# Changing an antibody Fv against a head-tail adaptor protein

The target was the head-tail adaptor protein from Xanthomonadales: MLDPAFTDMDDSLFEVFGVDGTVQRGLDVAVPVRLIIDEGVARLGDHGQKIGQVTVASFKVPQWRPKVGDLVTIDGVARKVDDVDSDDGYVARVVLLG

The starting Fv, with VH and VL each numbered sequentially: VH: EVQLQESGPGLAKPSQTLSLTCSVTGSSITSDVRNWIRKFPGNKLEYMGYIYYGGRTYYNPSLKSQISITRDTSKNHYYLQLNSVTTEDTATYYCARISFGTFDMDVWGTGTTVTVSS VL: DIVLTQSPASLPVSLGQRATISCRASKSVTRSSTNQLHWYQQKPGQPPKPLIYLGSNLASGVPARFSGSGSGTDFTLNIHPVEEEDAATYYCQHTYQLPLTFGGGTKLEIK

Here is the predicted structure of the unmutated complex.
Amino acid sequence: MLDPAFTDMDDSLFEVFGVDGTVQRGLDVAVPVRLIIDEGVARLGDHGQKIGQVTVASFKVPQWRPKVGDLVTIDGVARKVDDVDSDDGYVARVVLLG
Amino acid sequence: EVQLQESGPGLAKPSQTLSLTCSVTGSSITSDVRNWIRKFPGNKLEYMGYIYYGGRTYYNPSLKSQISITRDTSKNHYYLQLNSVTTEDTATYYCARISFGTFDMDVWGTGTTVTVSS
Amino acid sequence: DIVLTQSPASLPVSLGQRATISCRASKSVTRSSTNQLHWYQQKPGQPPKPLIYLGSNLASGVPARFSGSGSGTDFTLNIHPVEEEDAATYYCQHTYQLPLTFGGGTKLEIK
Repeated sequence: MLDPAFTDMDDSLFEVFGVDGTVQRGLDVAVPVRLIIDEGVARLGDHGQKIGQVTVASFKVPQWRPKVGDLVTIDGVARKVDDVDSDDGYVARVVLLG
Repeated sequence: EVQLQESGPGLAKPSQTLSLTCSVTGSSITSDVRNWIRKFPGNKLEYMGYIYYGGRTYYNPSLKSQISITRDTSKNHYYLQLNSVTTEDTATYYCARISFGTFDMDVWGTGTTVTVSS
Repeated sequence: DIVLTQSPASLPVSLGQRATISCRASKSVTRSSTNQLHWYQQKPGQPPKPLIYLGSNLASGVPARFSGSGSGTDFTLNIHPVEEEDAATYYCQHTYQLPLTFGGGTKLEIK
């Protein structure tokens, strides 16, 4: 049961900041999605030290709830979902491989 | 009648952490995307990042792990923290709102200048 | 990052004449028919002020002598006729993808 005030804000945010792509699960037909891409997110080790950088994609959950293994394609470049970092029912953030 | 006002220390030394506050009146900070932008002495503008409802943030990769944006919804304030500053962080810092209807930054604070100097 | 290149960097112009400012993007900032490119005016000691949004729409309170045009990678701000109050620095900015970026600015001077 999602509050339409927040889903309307999410639609607006993704319209302003989002990019168009597709997502495919297994052998299903790829579907269009609007994603917010956050590159260069610091990956921290057990002691808070920076050990690398990752790309994070945000999904509007009502449009598509991502899972590990989903294939995300943006501008012809396909990347798999490696981890679901968070999911609050409105927005899910995932780590993309590569 | 939305108004934004930055406040900060004016002067900082290299290696210190810079802390700035944006005070917001006329709207709840949870109803919009709250942004930080800075203008360098050469008049170049740099988008730093945002905070959004639920505490979701975005940080420009150019700032790496230096930047943190937080908020206090009870005070209707949001904050910028920039760690390990250098003289290259000397700038005028602005908070701004993005309009969802027009996609531009339609309301800006007046700006606060921070000089980082030994 | 999408690079926005403004030209000229400095633009002296006589009162009553036309000022033309260019913004070129390193990648298209047009999604479908929506131009996610905006213009701001900044006078000394003031924050940037909204001028043109989504390529060609006047922000509230902006006089009709300002106009914006273009699509894709090439955008133009026109001021005609130029008045004394138009002396300012003008910035383009996109909201096509993160990070948002600004052009380097064009300083309009009345000669």

All structures and outcomes described here came from computation, and none was measured experimentally.

## 1. VH Tyr52→Glu and VH Tyr58→Asp

Predicted binding by the VH Tyr52→Glu, VH Tyr58→Asp variant trailed far behind that of the starting design. VH Tyr52 had lain against target Met9 and Leu13 and hydrogen-bonded to Asp10, while VH Tyr58 had rested on target Asp38. The variant could not be placed reliably, plausibly because carboxylates now faced those aspartates.

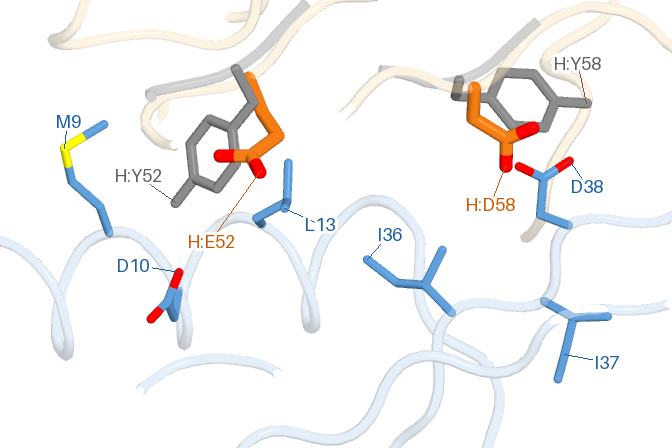
VH Tyr52→Glu and Tyr58→Asp overlaid on the earlier pose near target Met9, Asp10, Leu13 and Asp38, with old side chains gray, new ones orange and target residues blue. Throughout, dashed lines are the polar contacts of just the one model drawn; the text follows the consensus of the predictions, so the two can differ.

## 2. VH Tyr52→Lys and VH Tyr53→Glu

With VH Tyr52→Lys and VH Tyr53→Glu, the complex was predicted to hold far less tightly than the running best. VH Tyr53 had covered target Phe6, Met9 and Asp10, hydrogen-bonding to the last. No dependable arrangement emerged, suggesting that flexible, charged chains replaced these neighbouring rings poorly.

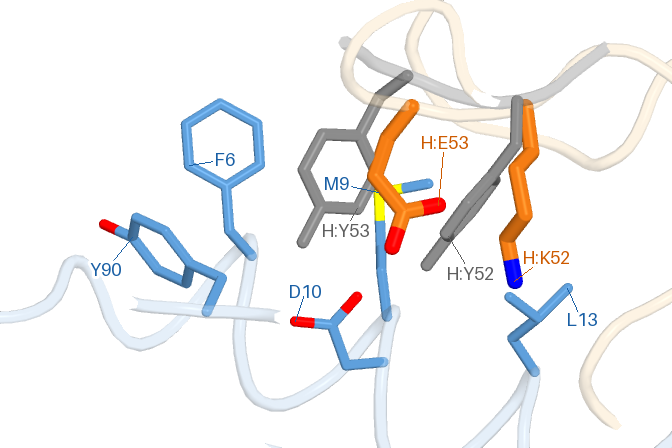
VH Tyr52→Lys and Tyr53→Glu overlaid on the earlier pose near target Phe6, Met9, Asp10 and Leu13.

## 3. VH Thr57→Ser and VL Leu100→Phe

As a variant of the running best, VH Thr57→Ser with VL Leu100→Phe was a weaker predicted binder. VL Leu100 had touched target Phe17, whereas the phenylalanine met Val16 in a different binding pose. Its bulk may have forced the shift, although VH position 57 also lost its faint contacts.

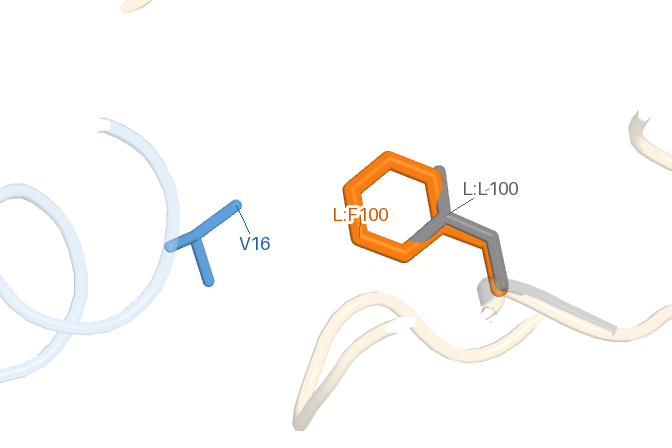
VL Leu100→Phe beside target Val16, with the old binder overlaid on the new pose.

## 4. VH Asp32→Met and VL Thr95→Tyr

In modelled binding, the VH Asp32→Met, VL Thr95→Tyr variant was severely impaired. VH Asp32 had only grazed target Met9, and VL Thr95 target Val16. The variant found no convincing placement, which such marginal contacts did not explain.

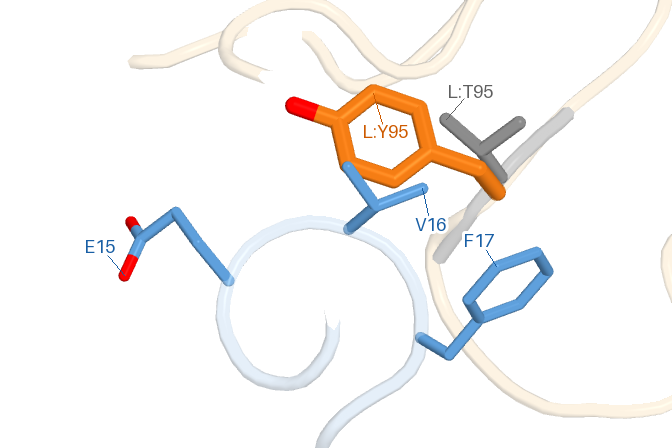
VL Thr95→Tyr overlaid on the earlier pose near target Glu15, Val16 and Phe17.

## 5. VH Val33→Ile and VH Thr57→Val

VH Val33→Ile and VH Thr57→Val left predicted binding about on par with the running best. Like valine, VH Ile33 contacted target Leu13 and Phe17, while VH Val57 made no lasting contact. The hydrophobic patch apparently tolerated an extra carbon. The starting design was retained.

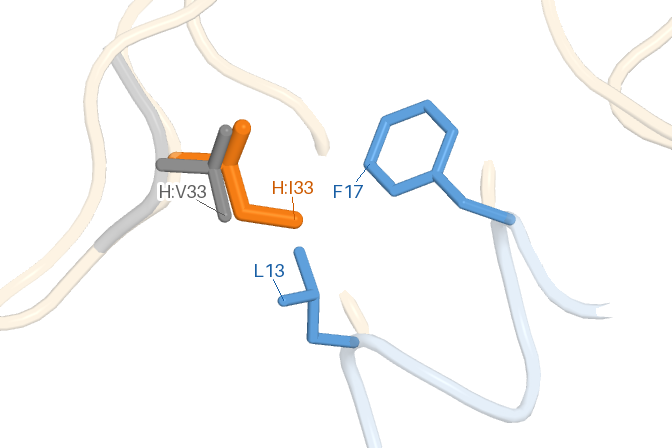
VH Val33→Ile beside target Leu13 and Phe17.

## 6. VH Phe100→Leu and VL Arg31→Tyr

VH Phe100→Leu with VL Arg31→Tyr brought a large predicted impairment. VH Phe100 had leaned on target Ser12. VL Arg31 had formed a salt bridge with target Asp20 and a hydrogen bond to the Gly18 backbone, though it lay against the like-charged target Arg34. Without a trustworthy model of the variant, neither change could be singled out.

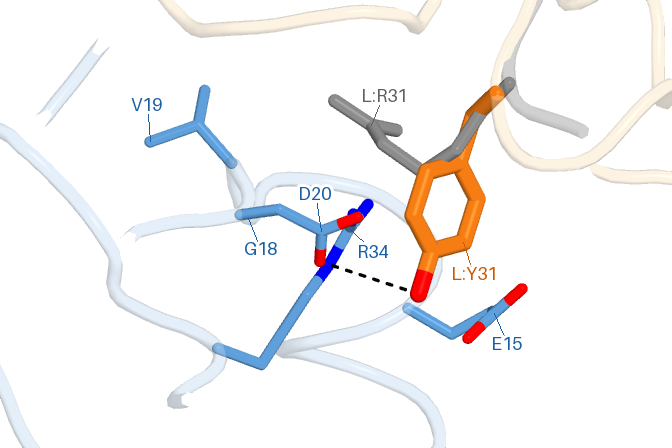
VL Arg31→Tyr near target Gly18, Asp20 and Arg34.

## 7. VH Gly54→Arg and VL Gln97→Asn

Computed binding by the VH Gly54→Arg, VL Gln97→Asn variant surpassed that of the running best, and both changes were carried forward. Where glycine had made no stable contact, VH Arg54 paired with target Asp88 and lay against Tyr90. VH Arg56 also gained a salt bridge to target Asp10. VL position 97 still only brushed target Phe17 and Val19, so added positive charge near the aspartates seemed the likelier explanation.

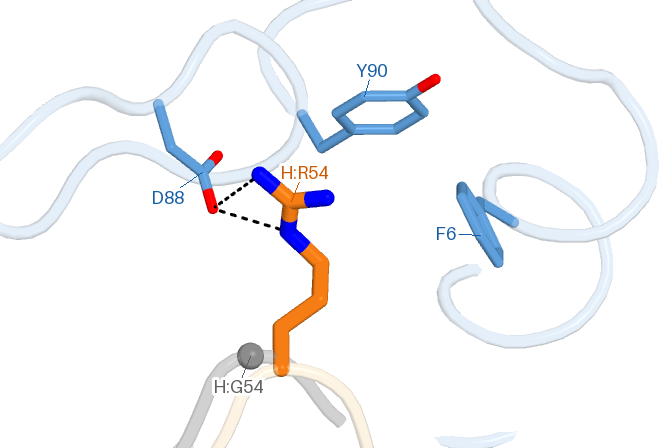
VH Gly54→Arg near target Phe6, Asp88 and Tyr90.

## 8. VH Tyr53→Arg and VL Leu98→Asp

The complex carrying VH Tyr53→Arg and VL Leu98→Asp was expected to be far weaker than the running best. The changes removed a ring from target Phe6, Met9 and Asp10 and put a charge where leucine had met target Phe17. Either could have been costly, and the variant's position remained uncertain.

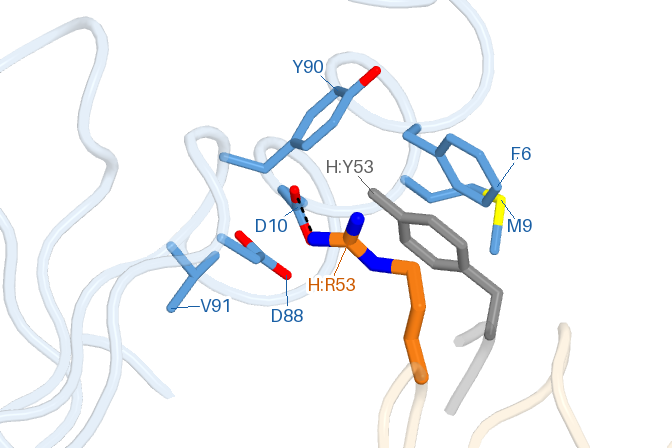
VH Tyr53→Arg near target Phe6, Met9 and Asp10.

## 9. VL Arg31→Asn and VL Leu98→Arg

VL Arg31→Asn with VL Leu98→Arg made a far stronger predicted binder, which became the running best. VL Arg98 kept the contact with target Phe17, reached Ile36, formed a salt bridge with Asp38 and made backbone-to-backbone hydrogen bonds with Ile37 and Glu39. Arginine's long hydrocarbon stem and charged tip appeared to suit this mixed surface, despite target Arg93 nearby.

VL Asn31 no longer pressed against target Arg34, and it hydrogen-bonded to target Asp75 and the Asp20 backbone. Both changes may have contributed, outweighing lost salt bridges at VL position 31 and VH Arg54.

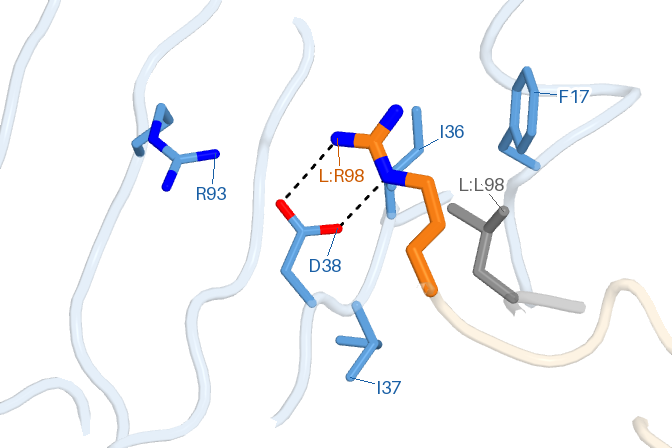
VL Leu98→Arg near target Phe17, Ile36, Ile37, Asp38 and Arg93.

## 10. VH Arg56→Tyr and VL Arg98→Leu

Binding-wise, the VH Arg56→Tyr, VL Arg98→Leu variant was predicted to be greatly impaired. The restored leucine touched only target Phe17, giving up the contacts from Ile36 to Glu39. VH Tyr56 hydrogen-bonded to target Asp88 but could not reproduce arginine's salt bridges to Asp10 and Asp88. This suggested that charge pairing mattered, without showing which arginine counted more.

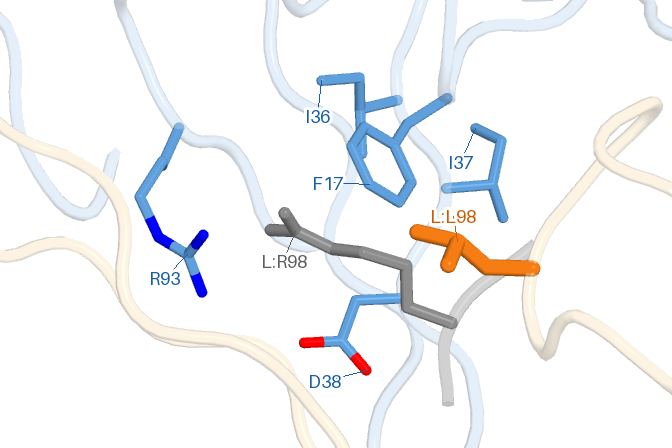
VL Arg98→Leu near target Phe17, Ile36, Ile37 and Asp38.

## 11. VH Phe103→Ser and VL Asn97→Phe

VH Phe103→Ser and VL Asn97→Phe gave a better predicted binder than the running best, and both were kept. VL Asn97 had touched target Ile37, whereas phenylalanine spread across Val19, Ile37 and Glu39. VH Ser103 retained target Val16 but lost Glu15. Broader nonpolar coverage by the new ring was a plausible source of the gain, though it was not tested alone.

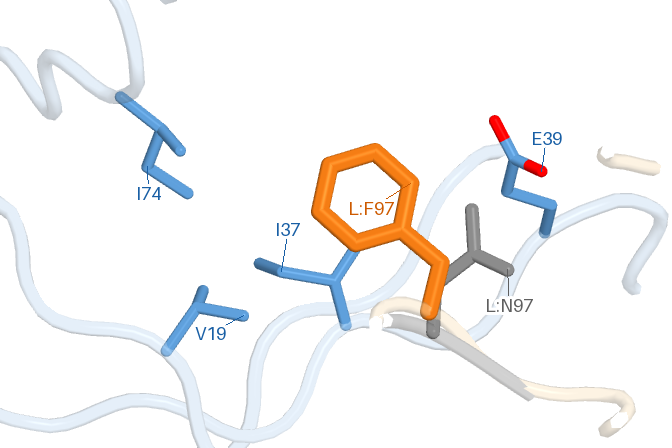
VL Asn97→Phe near target Val19, Ile37, Glu39 and Ile74.

## 12. VH Tyr53→Phe and VH Ser103→Ile

The computed effect of VH Tyr53→Phe with VH Ser103→Ile was an impairment. VH Tyr53 had hydrogen-bonded to target Asp10 and the Phe6 backbone; phenylalanine lost those bonds and touched only Met9. VH Ile103 met target Val16 just as serine had, which pointed toward the missing hydroxyl.

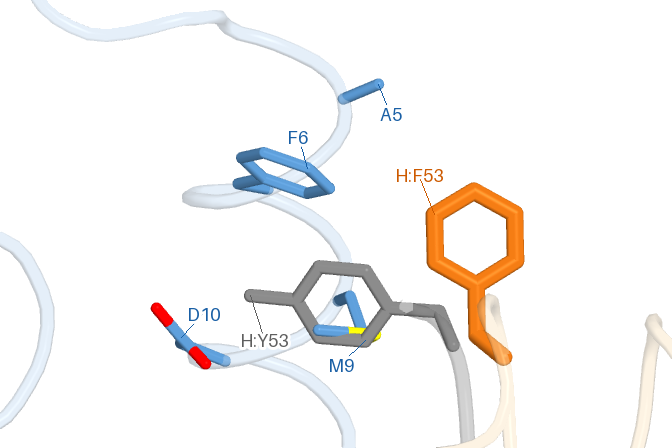
VH Tyr53→Phe near target Phe6, Met9 and Asp10.

## 13. VH Tyr50→Thr and VL Tyr96→Leu

Modelled binding by the VH Tyr50→Thr, VL Tyr96→Leu variant fell far short of the running best. VH Tyr50 had covered target Leu13 and Phe17, which threonine seemed too short to reach. VL Leu96 stayed against target Val19 but lost tyrosine's hydrogen bond to Asp75. VH Tyr52 also let go of target Met9, so the disturbance extended beyond the changed sites.

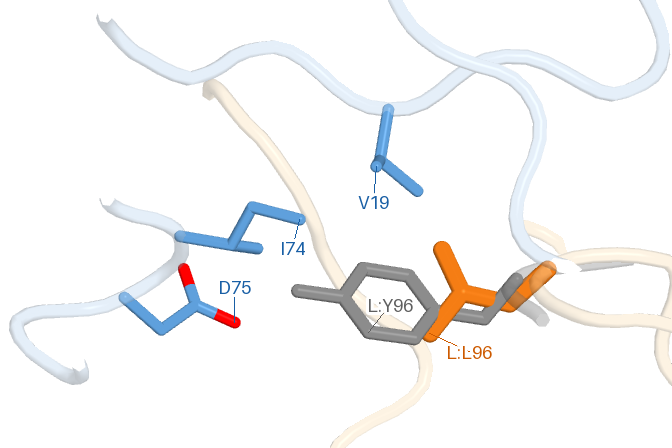
VL Tyr96→Leu near target Val19, Ile74 and Asp75.

## 14. VH Arg56→Gln and VH Phe100→Tyr

With VH Arg56→Gln and VH Phe100→Tyr, the modelled complex bound less tightly than the running best. Neutral VH Gln56 lost the salt bridges to target Asp10 and Asp88, scarcely reaching the former. VH Tyr100 preserved the contacts with target Ser12 and Val16, making the lost charge the more probable cause.

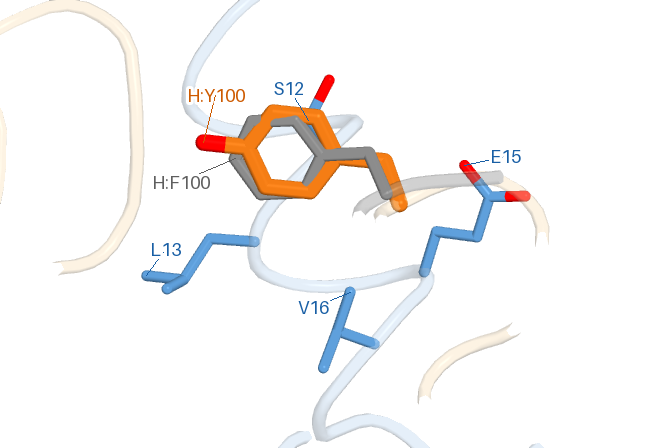
VH Phe100→Tyr near target Ser12, Leu13, Glu15 and Val16.

## 15. VH Ile98→Tyr and VL Pro99→Ser

As a variant of the running best, VH Ile98→Tyr with VL Pro99→Ser was a much weaker predicted binder. VH Ile98 had sat against target Val16 and Phe17, while VL Pro99 had merely skimmed target Glu39. No reliable complex was obtained. Tyrosine may have crowded the hydrophobic contact, or losing proline may have loosened the loop bearing VL Arg98.

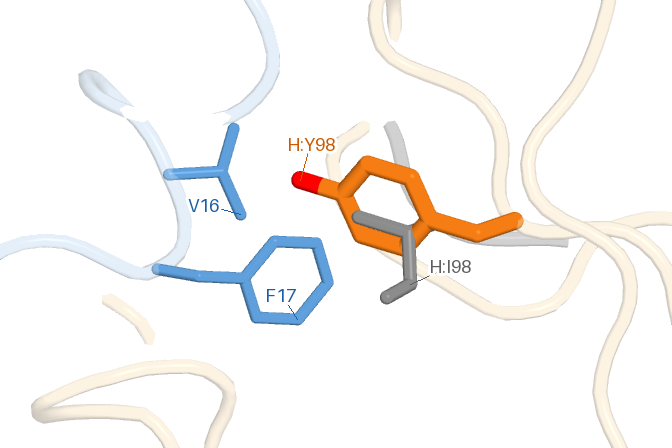
VH Ile98→Tyr beside target Val16 and Phe17.

## 16. VH Tyr53→Phe and VH Ser99→Arg

In predicted binding, the VH Tyr53→Phe, VH Ser99→Arg variant was impaired. VH Phe53 touched target Phe6 and Met9 but again lacked the hydrogen bonds, and VH Arg99 found no consistent partner. A similar loss to step 12, with a different accompanying change, strengthened the case for the tyrosine hydroxyl.

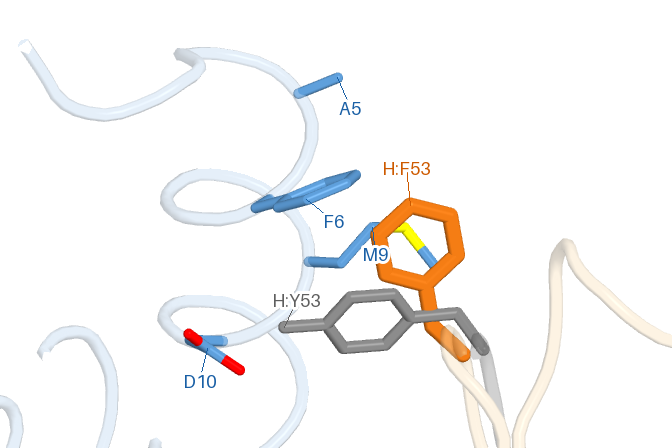
VH Tyr53→Phe beside target Ala5, Phe6, Met9 and Asp10.

## 17. VH Tyr53→Leu and VL Phe97→His

VH Tyr53→Leu and VL Phe97→His were expected to make a far poorer binder than the running best. VH Leu53 retained target Phe6 and Met9 but offered neither ring nor hydroxyl. VL His97 gained a hydrogen bond to target Glu39 while losing Val19. The new polar contact apparently could not offset the combined losses.

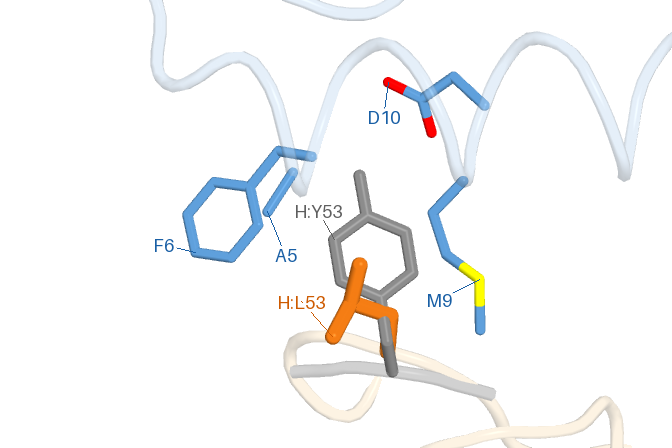
VH Tyr53→Leu near target Phe6, Met9 and Asp10.

## 18. VH Tyr53→Arg and VL Tyr96→Glu

VH Tyr53→Arg with VL Tyr96→Glu brought a predicted impairment. VH Arg53 formed a salt bridge with target Asp10 but left Phe6 and Met9, and VH Arg56 lost its own bridge to that aspartate, as though the arginines competed. VL Glu96 still touched target Val19 but placed negative charge near Asp75, probably turning a hydrogen bond into repulsion.

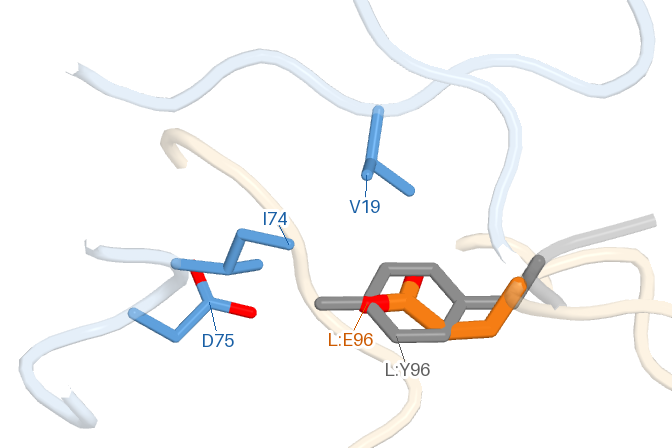
VL Tyr96→Glu near target Val19, Ile74 and Asp75.

## The final design and what the target wants

The best design came from step 11 and was predicted to bind far better than the start, with a confidently modelled interface. It carried VH Gly54→Arg and Phe103→Ser, together with VL Arg31→Asn, Gln97→Phe (by way of asparagine) and Leu98→Arg.

Its sequence: VH: EVQLQESGPGLAKPSQTLSLTCSVTGSSITSDVRNWIRKFPGNKLEYMGYIYYRGRTYYNPSLKSQISITRDTSKNHYYLQLNSVTTEDTATYYCARISFGTSDMDVWGTGTTVTVSS VL: DIVLTQSPASLPVSLGQRATISCRASKSVTNSSTNQLHWYQQKPGQPPKPLIYLGSNLASGVPARFSGSGSGTDFTLNIHPVEEEDAATYYCQHTYFRPLTFGGGTKLEIK

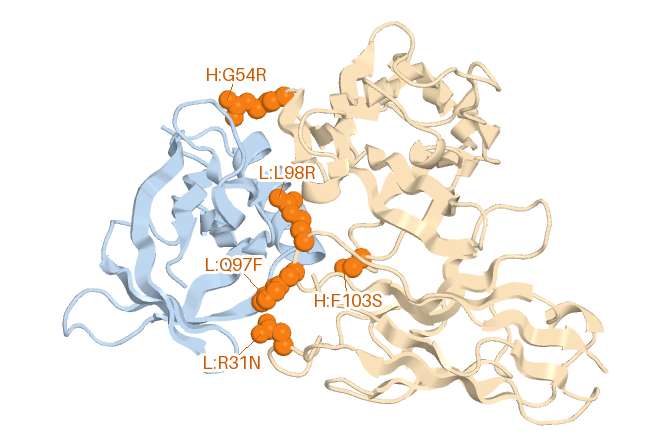
The final complex, with the target pale blue, the binder pale orange and side chains differing from the start as orange spheres.

Because changes came in pairs, preferences at single positions remained inferences. Along the target's helical face, from Phe6 to Phe17, the predictions favored aromatic and hydrophobic side chains: VH Tyr50, Tyr52, Tyr53, Ile98 and Phe100, plus VL Leu100. VH position 53 appeared to need tyrosine's combination of packing and hydrogen bonding.

Beside that face, they favored arginine at VH position 56 for target Asp10 and Asp88, and at VL position 98 for target Asp38 and its neighbouring strand. Around target Val19, they favored a nonpolar ring at VL position 97, with neutral hydrogen-bonding partners, VL Asn31 and Tyr96, for target Asp20 and Asp75.

The predictions disfavored variants that put acidic residues near the target's aspartates, replaced interface tyrosines, or set large rings at VH position 98 or VL position 100. Positive charge seemed most useful where it found an acidic partner without sacrificing existing packing.